# Side-chain swaps in a minibinder against Escherichia coli YdiZ

Target, the uncharacterized protein YdiZ from Escherichia coli O157:H7: MASGDLVRYVITVMLHEDTLTEINELNNYLTRDGFLLTMTDDEGNIHELGTNTFGLISTQSEEEIRELVSGLTQSATGKDPEITITTWEEWNSNRK

Starting design, a 93-residue minibinder: SKAQARAAIEELKELMRKAVAKRRAEGSASPEEMRLARRYALLSLNQIRRLARDAGFSEDETRDAIREFKEIVIELFAILGDDEFIRLIRRLQ

Modelled complex:
Amino acid sequence: MASGDLVRYVITVMLHEDTLTEINELNNYLTRDGFLLTMTDDEGNIHELGTNTFGLISTQSEEEIRELVSGLTQSATGKDPEITITTWEEWNSNRK
Amino acid sequence: SKAQARAAIEELKELMRKAVAKRRAEGSASPEEMRLARRYALLSLNQIRRLARDAGFSEDETRDAIREFKEIVIELFAILGDDEFIRLIRRLQ
């Protein structure tokens, strides 16, 4: 049931043939809107999420987040992104 | 809703408290760990502001949430010995 459960999202934005300028603009737009570039694990270690990868702690649905990130990316770069959304738990378990 | 926003803010606070506990146990951090901690603190404040704004928090409610989070950040950076960053955090809205 999509009742607005709190989720620690990790979002990866895939741009075709992106430049350093586009990567920087994406970071600026998303961080200004409150997205994170790091996540803290349960042991208190702070992890960098990586290029074009962002964190968001939210009760919004995956669909709502996809729409938000798509709009911000279009504003930052003029491009339509491919967006992958997962949870911190899944992301962290798959890092290695 | 305000309850959902408060839950998200409490999660951000709990994650910062875990970082404090880690530094209390180990005492020191590498330059890279310090950089990540500063970035996480600043971006978490931005997320709190967004959550509060979107949920319609009053000015007082927003100020209290920010103050509470800042107190945890200041605790962390007191352990790490970054007085300059503490001064920056104290000045932020």

The site on YdiZ combined strand residues, including Arg8, Thr40, Ile46, Glu48 and Ile57, with a helical stretch from Thr31 to Asp33 and the neighbouring loops. Binder helix 1 ran from target Thr59, past Leu6 and Ile57, to the loop around Asp42. Binder helix 2 ran from target Glu48, across Leu36 and Leu37, to Asp33. All structures and binding outcomes here were computed, and none was checked by experiment.

## Helix 1 and the target strands

The first design carried A7E and A19V on the binder, and predicted binding went up relative to the start. Both helix 1 alanines had only grazed the target. Glu7 now rested against target Leu6, and Val19 against target Gly44 and Ile46, while binder Lys22 drew closer to target Asn45. The larger side chains plausibly filled space that alanine had left open, although their shares could not be separated. Both swaps were carried forward.

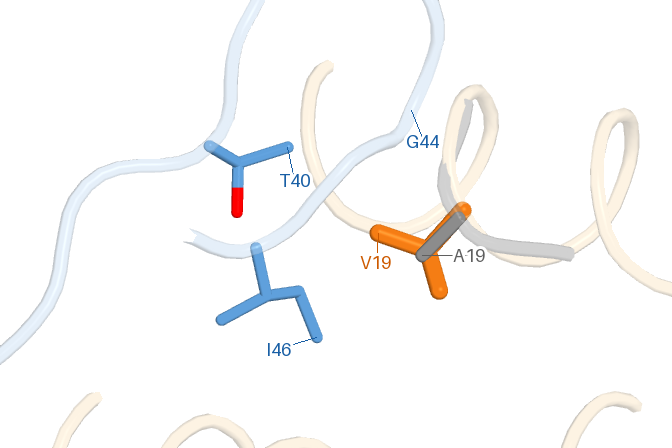
The A19V swap beside target Thr40, Gly44 and Ile46, with the old side chain in gray, the new one in orange and target residues in blue. In every panel, a dashed line is a polar contact in that particular model; some don't hold up in repeat predictions, and the text doesn't count them.

Under the A8G and E11F swaps, the modelled interaction was essentially unaffected, and neither was kept. On helix 1, Gly8 gave up a marginal contact with target Ile57. Phe11 retained the glutamate's contacts with target Leu6 and Ile57, and lay against Arg8 where there had been a salt bridge. Aromatic packing may have compensated for the lost charge pair.

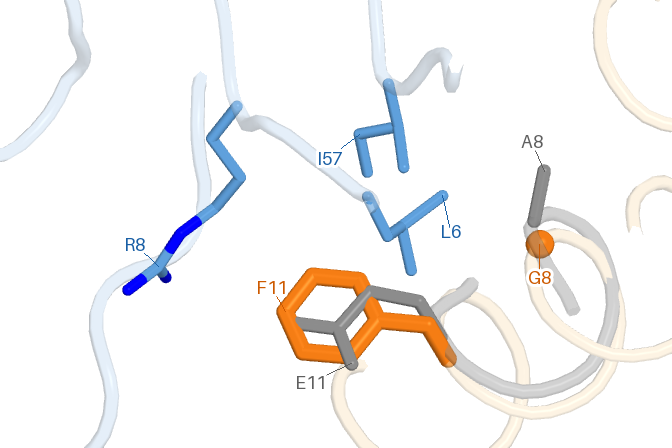
The E11F and A8G swaps with target Leu6, Arg8 and Ile57.

With A8M and Y40S, binding was expected to stay level with the best design so far, which remained in place. Met8 reached target Leu6, Ile57 and Ser58, where alanine had made little contact. On helix 2, Ser40 still met target Ile46 but lost the tyrosine's hydrogen bond and packing with target Thr40. A gain may have offset a loss, or neither swap may have mattered much.

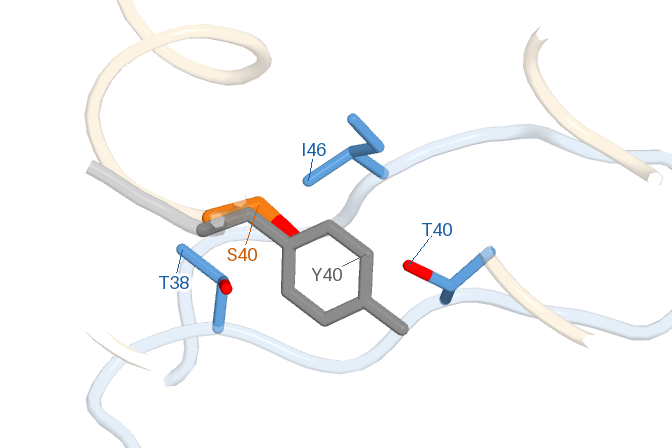
The Y40S swap with target Thr38, Thr40 and Ile46.

## The target helix, the strands and the binder periphery

For predicted binding, L43V with R50H was very harmful, and this helix 2 pair was dropped. Binder Leu43 had spanned target Thr31, Leu36 and Leu37, whereas the shorter valine reached only Leu36. His50 lay against target Asp33 and Gly34, but replaced the arginine's salt bridge to Asp33 with a hydrogen bond to its backbone. Either the reduced nonpolar contact or a poor fit of histidine could have been responsible.

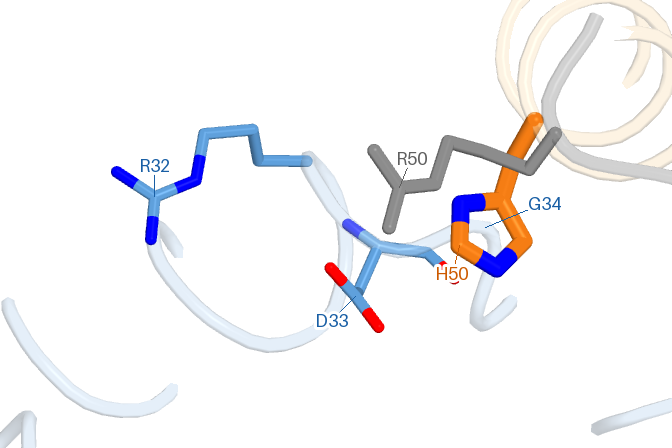
The R50H swap with target Arg32, Asp33 and Gly34.

L88R on the binder left computed binding flat against the best design so far and was not retained. Position 88 lay in helix 4, where neither leucine nor arginine made lasting contact with the target, which probably explains why the added charge mattered so little.

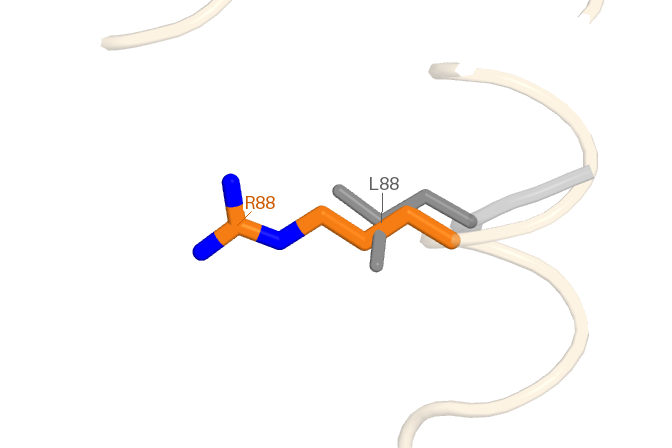
The L88R swap, with no target residue near enough to be drawn.

Under E11I and A37D, the predicted interaction was neither favoured nor disfavoured, and both swaps were set aside. Binder Ile11 lost the salt bridge to target Arg8 and only brushed Leu6 and Ile57. Position 37 on helix 2 stayed at the fringe of target Ile46. New contacts from binder Gln4 to target Ser3 and Gly4 may have compensated, but the Glu11 salt bridge again appeared dispensable.

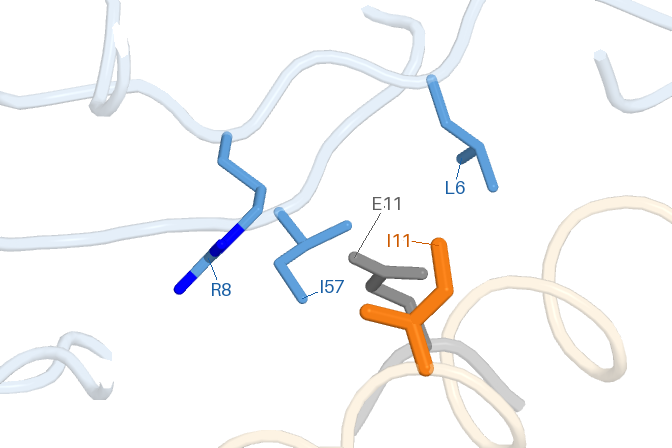
The E11I swap with target Leu6, Arg8 and Ile57.

Once L43K was introduced, binding was expected to match that of the best design so far, so leucine stayed. Binder Lys43 kept contact with target Thr31 but not with Leu36 or Leu37, while binder Ala8 settled against target Ile57. Full contact with the target's leucine pair thus seemed unnecessary, which weakened lost packing as an explanation for the L43V and R50H result.

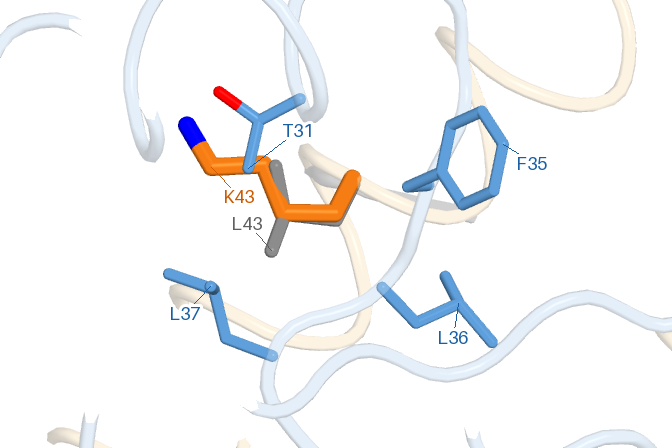
The L43K swap with target Thr31, Phe35, Leu36 and Leu37.

## Around target Thr40 and the flanks of the site

L15P with Y40A was slightly harmful to modelled binding and was not kept. Binder Pro15 still met target Thr40 but lost the leucine's contact with Arg8. Binder Ala40 held on to target Ile46 while losing the tyrosine's contacts with Thr40. Proline lacks the backbone hydrogen that a helix uses for bonding, so strain in helix 1 may have added to the thinner packing.

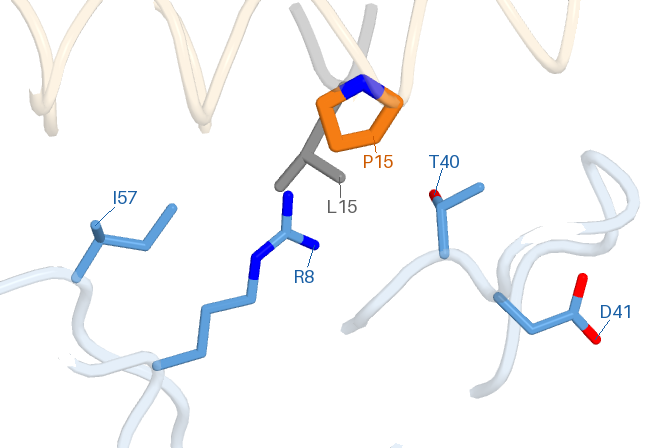
The L15P swap with target Arg8, Thr40, Asp41 and Ile57.

Y40D and I79L on the binder raised predicted binding above the best design so far, and both were carried forward. Binder Asp40 stayed against target Ile46 and formed a hydrogen bond with Thr38 in place of the tyrosine's bond with Thr40. A carboxylate is a good acceptor for a threonine hydroxyl, making this a plausible source of the gain. Position 79 in helix 3 had no persistent target contact before or after, but an effect through the binder's fold could not be excluded.

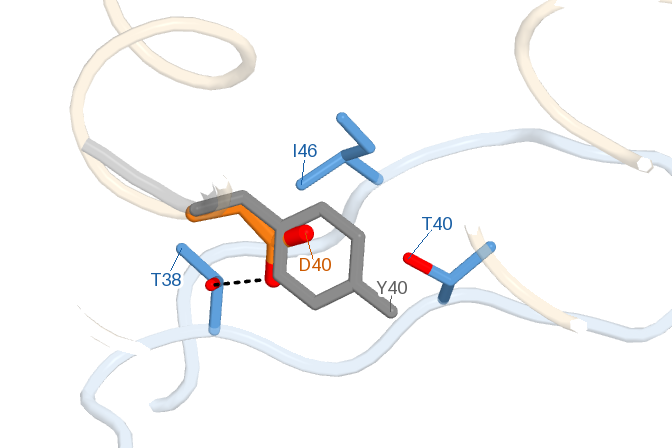
The Y40D swap with target Thr38, Thr40 and Ile46.

Under K22T and R50H, the computed interaction was strongly disfavoured, and the pair was discarded. On helix 1, Thr22 stayed beside target Gly44 but lost the lysine's contacts with Asn45, bonding to the Glu43 backbone instead. Binder His50 again traded the salt bridge with target Asp33 for a backbone hydrogen bond and contact with Gly34. Its presence in both large losses cast suspicion on histidine, though it was never tested alone.

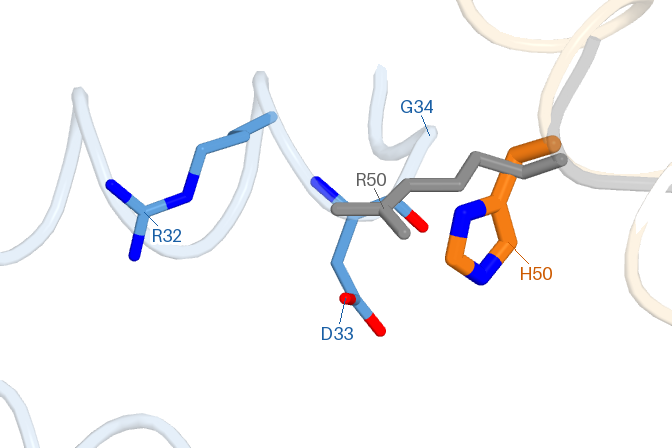
The R50H swap beside target Arg32, Asp33 and Gly34.

With L15I, binding was expected to decrease relative to the best design so far, and leucine was retained. Binder Ile15 touched target Arg8 and Thr40 just as leucine had, so its own contacts did not explain the result. Elsewhere, binder Val19 shifted from target Gly44 to Thr40, and binder Arg39 lost a salt bridge to target Glu48. Isoleucine branches close to the backbone and may have altered how helix 1 was seated.

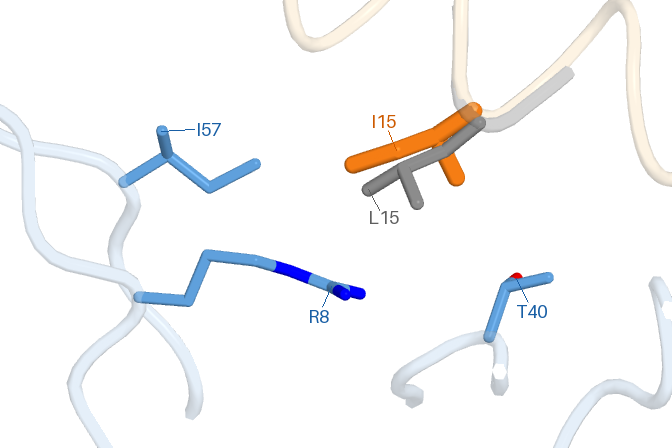
The L15I swap with target Arg8, Thr40 and Ile57.

For predicted binding, the reversion V19A was inconsequential, and valine stayed. Binder Ala19 only skimmed target Gly44 and Ile46, while binder Asp40 gained packing against target Thr38. The valine's closer fit therefore seemed to add little in this background. That hinted at a role for A7E in the first gain, without establishing it.

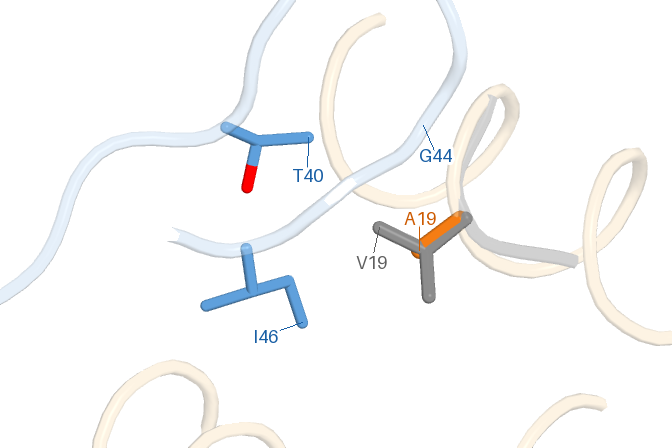
The V19A swap with target Thr40, Gly44 and Ile46.

## Between target Asp33 and Ile57

Q47R on the binder moved predicted binding up, and this became the best design so far. Just before the swap, Gln47 on helix 2 had contacted only target Gly34. Arginine kept that contact, extended to target Leu56 and donated a hydrogen bond to the Ile57 backbone. Binder Asn46 also gained a bond to the backbone of target Arg32. Arginine probably suited this spot because its long chain can lie along nonpolar surface while its tip reaches a backbone carbonyl.

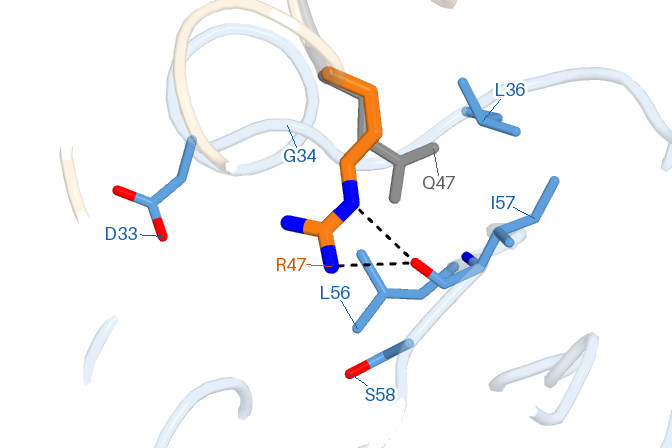
The Q47R swap with target Asp33, Gly34, Leu36, Leu56, Ile57 and Ser58.

Under L12F, the modelled interaction was about the same, and the swap was not adopted. Phe12 on helix 1 kept the leucine's contact with target Ile57 and also reached target Leu36, while binder Asn46 lost its bond to target Arg32. This nonpolar patch apparently had room for a ring but offered no net reward for it.

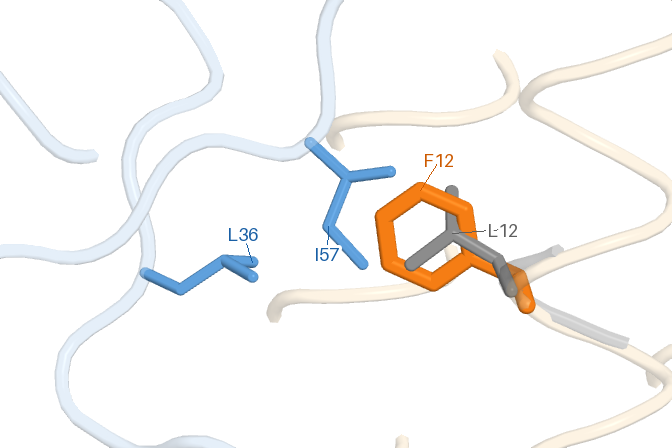
The L12F swap with target Leu36 and Ile57.

Once R50N was made, binding was expected to stay level with the best design so far, which kept its arginine. Binder Asn50 gave up the packing and salt bridge with target Asp33 and bonded to the backbone of Arg32 and Asp33. A positive charge was evidently not required in this background, so loss of the salt bridge alone was an unlikely explanation for the histidine designs.

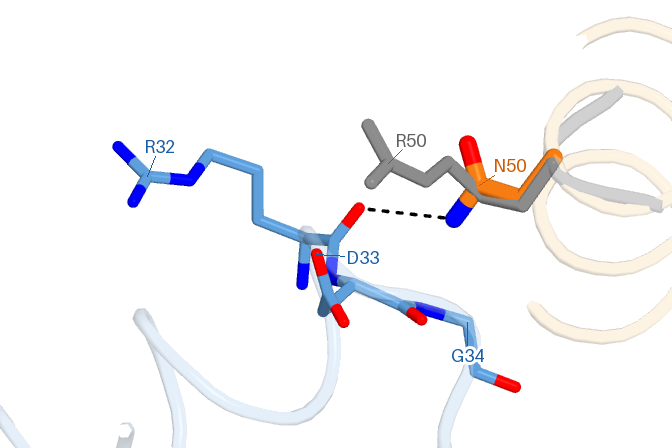
The R50N swap with target Arg32, Asp33 and Gly34.

## From the target's Asp42 loop along helix 2

K22R with D40M made little difference to computed binding, and neither swap was kept. Binder Arg22 preserved the contact with target Gly44 and the hydrogen bond to Asn45. Binder Met40 lost the bond to target Thr38 but lay against Thr40 and Ile46, and binder Arg39 moved against Thr38. Nonpolar contact may thus have substituted for the aspartate's hydrogen bond.

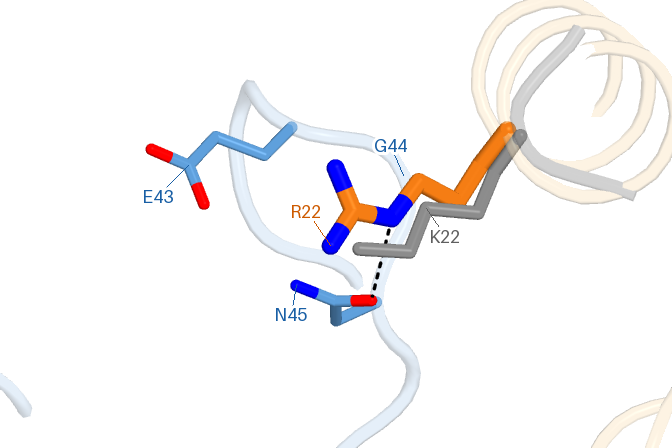
The K22R swap with target Glu43, Gly44 and Asn45.

L15N and K18Y on the binder sent predicted binding far below the best design so far, and the pair was rejected. On helix 1, Leu15 had covered target Arg8 and Thr40, and Lys18 had formed a salt bridge with target Asp42. The altered binder could not be placed reliably, so its new contacts were unknown. A polar amide in a packing position, the missing charge pair, or both might have caused the loss.

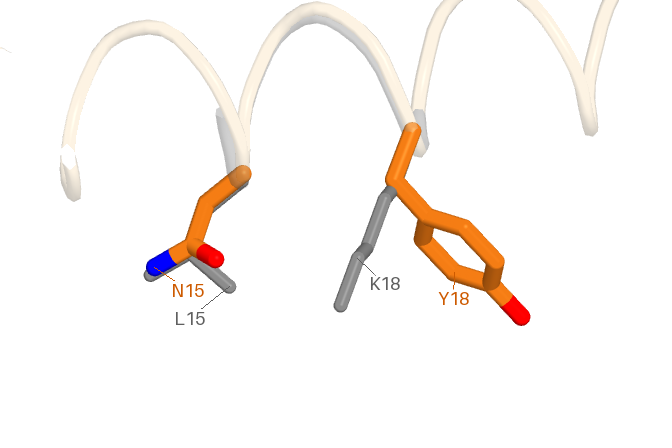
The K18Y and L15N swaps, with the old binder laid onto the new pose and no target residue near enough to be drawn.

Under L36A, the predicted interaction was heavily disfavoured, and leucine was retained. Binder Leu36 on helix 2 had rested against target Ile46 and Glu48, and with alanine there the binding orientation became uncertain. Because this swap stood alone, it suggested that the leucine was an anchor whose bulk a methyl group could not replace, although it may also have supported the binder's fold.

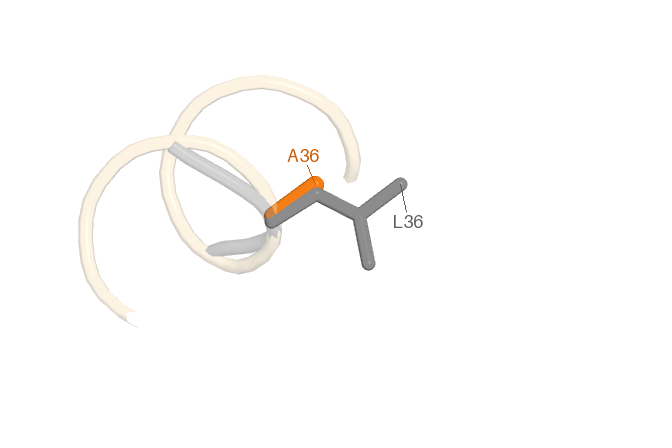
The L36A swap, with the old binder overlaid on the new pose and no target residue within drawing range.

With R39L and R50K, binding was expected to remain level with the best design so far, and the pair was not adopted. On helix 2, Leu39 met target Thr38 in place of the arginine's contact with Leu37 and salt bridge to Glu48. Binder Lys50 reproduced the packing and salt bridge with target Asp33. Binder Asn46 lost its bonds to the target backbone, so neither these nor the Arg39 charge pair appeared essential.

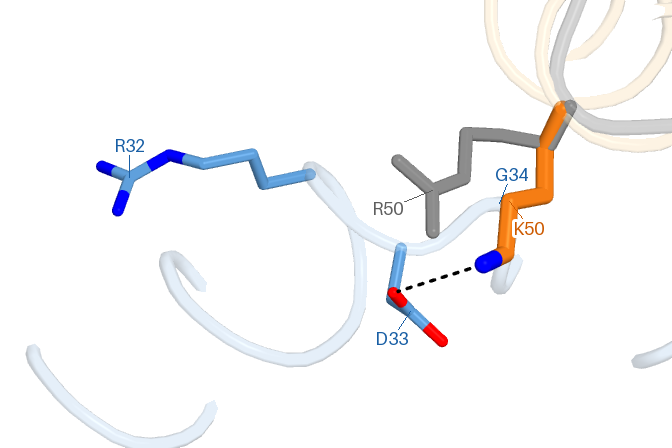
The R50K swap with target Arg32, Asp33 and Gly34.

## The whole interface

The best design overall was the one that added Q47R to A7E, A19V, Y40D and I79L. Its predicted binding was far better than that of the start, and its interface was modelled with confidence.

Final design: SKAQAREAIEELKELMRKVVAKRRAEGSASPEEMRLARRDALLSLNRIRRLARDAGFSEDETRDAIREFKEIVIELFALLGDDEFIRLIRRLQ

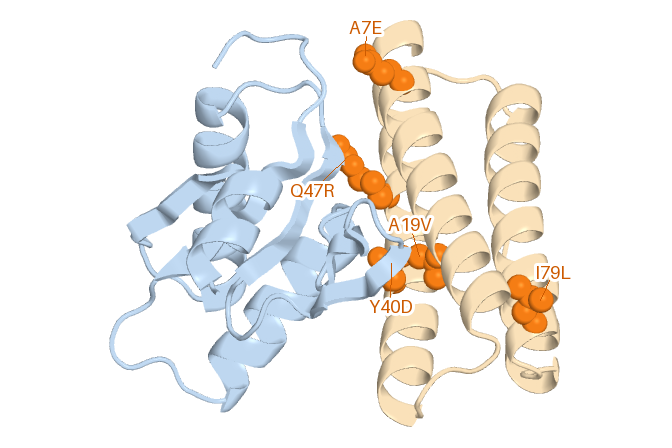
The final complex, with the target in pale blue, the binder in pale orange and side chains that differ from the start as orange spheres.

The predictions favoured a binder with leucines seated on the target's strands: binder Leu36 against target Ile46 and Glu48, and binder Leu15 against target Arg8 and Thr40. They also favoured arginine at binder position 47, long enough to reach target Leu56 and the Ile57 backbone. Each of these preferences rested on a single swap. Support for binder Glu7 beside target Leu6, and for binder Asp40 bonded to target Thr38, came only from paired swaps, and methionine at position 40 did about as well alongside K22R.

Around these positions, the favoured design kept a nonpolar residue at binder position 12 against target Ile57, Lys18 paired with target Asp42, and a long hydrogen-bond donor at position 22 for target Asn45. Binder position 50 accepted arginine, lysine or asparagine opposite target Asp33, and positions 8, 11, 19, 39 and 43 each tolerated some change.

The predictions argued most directly against alanine at binder position 36 and isoleucine at position 15. With less certainty about the individual culprit, they also argued against histidine at position 50, proline at position 15, and the combined loss of Leu15 and Lys18.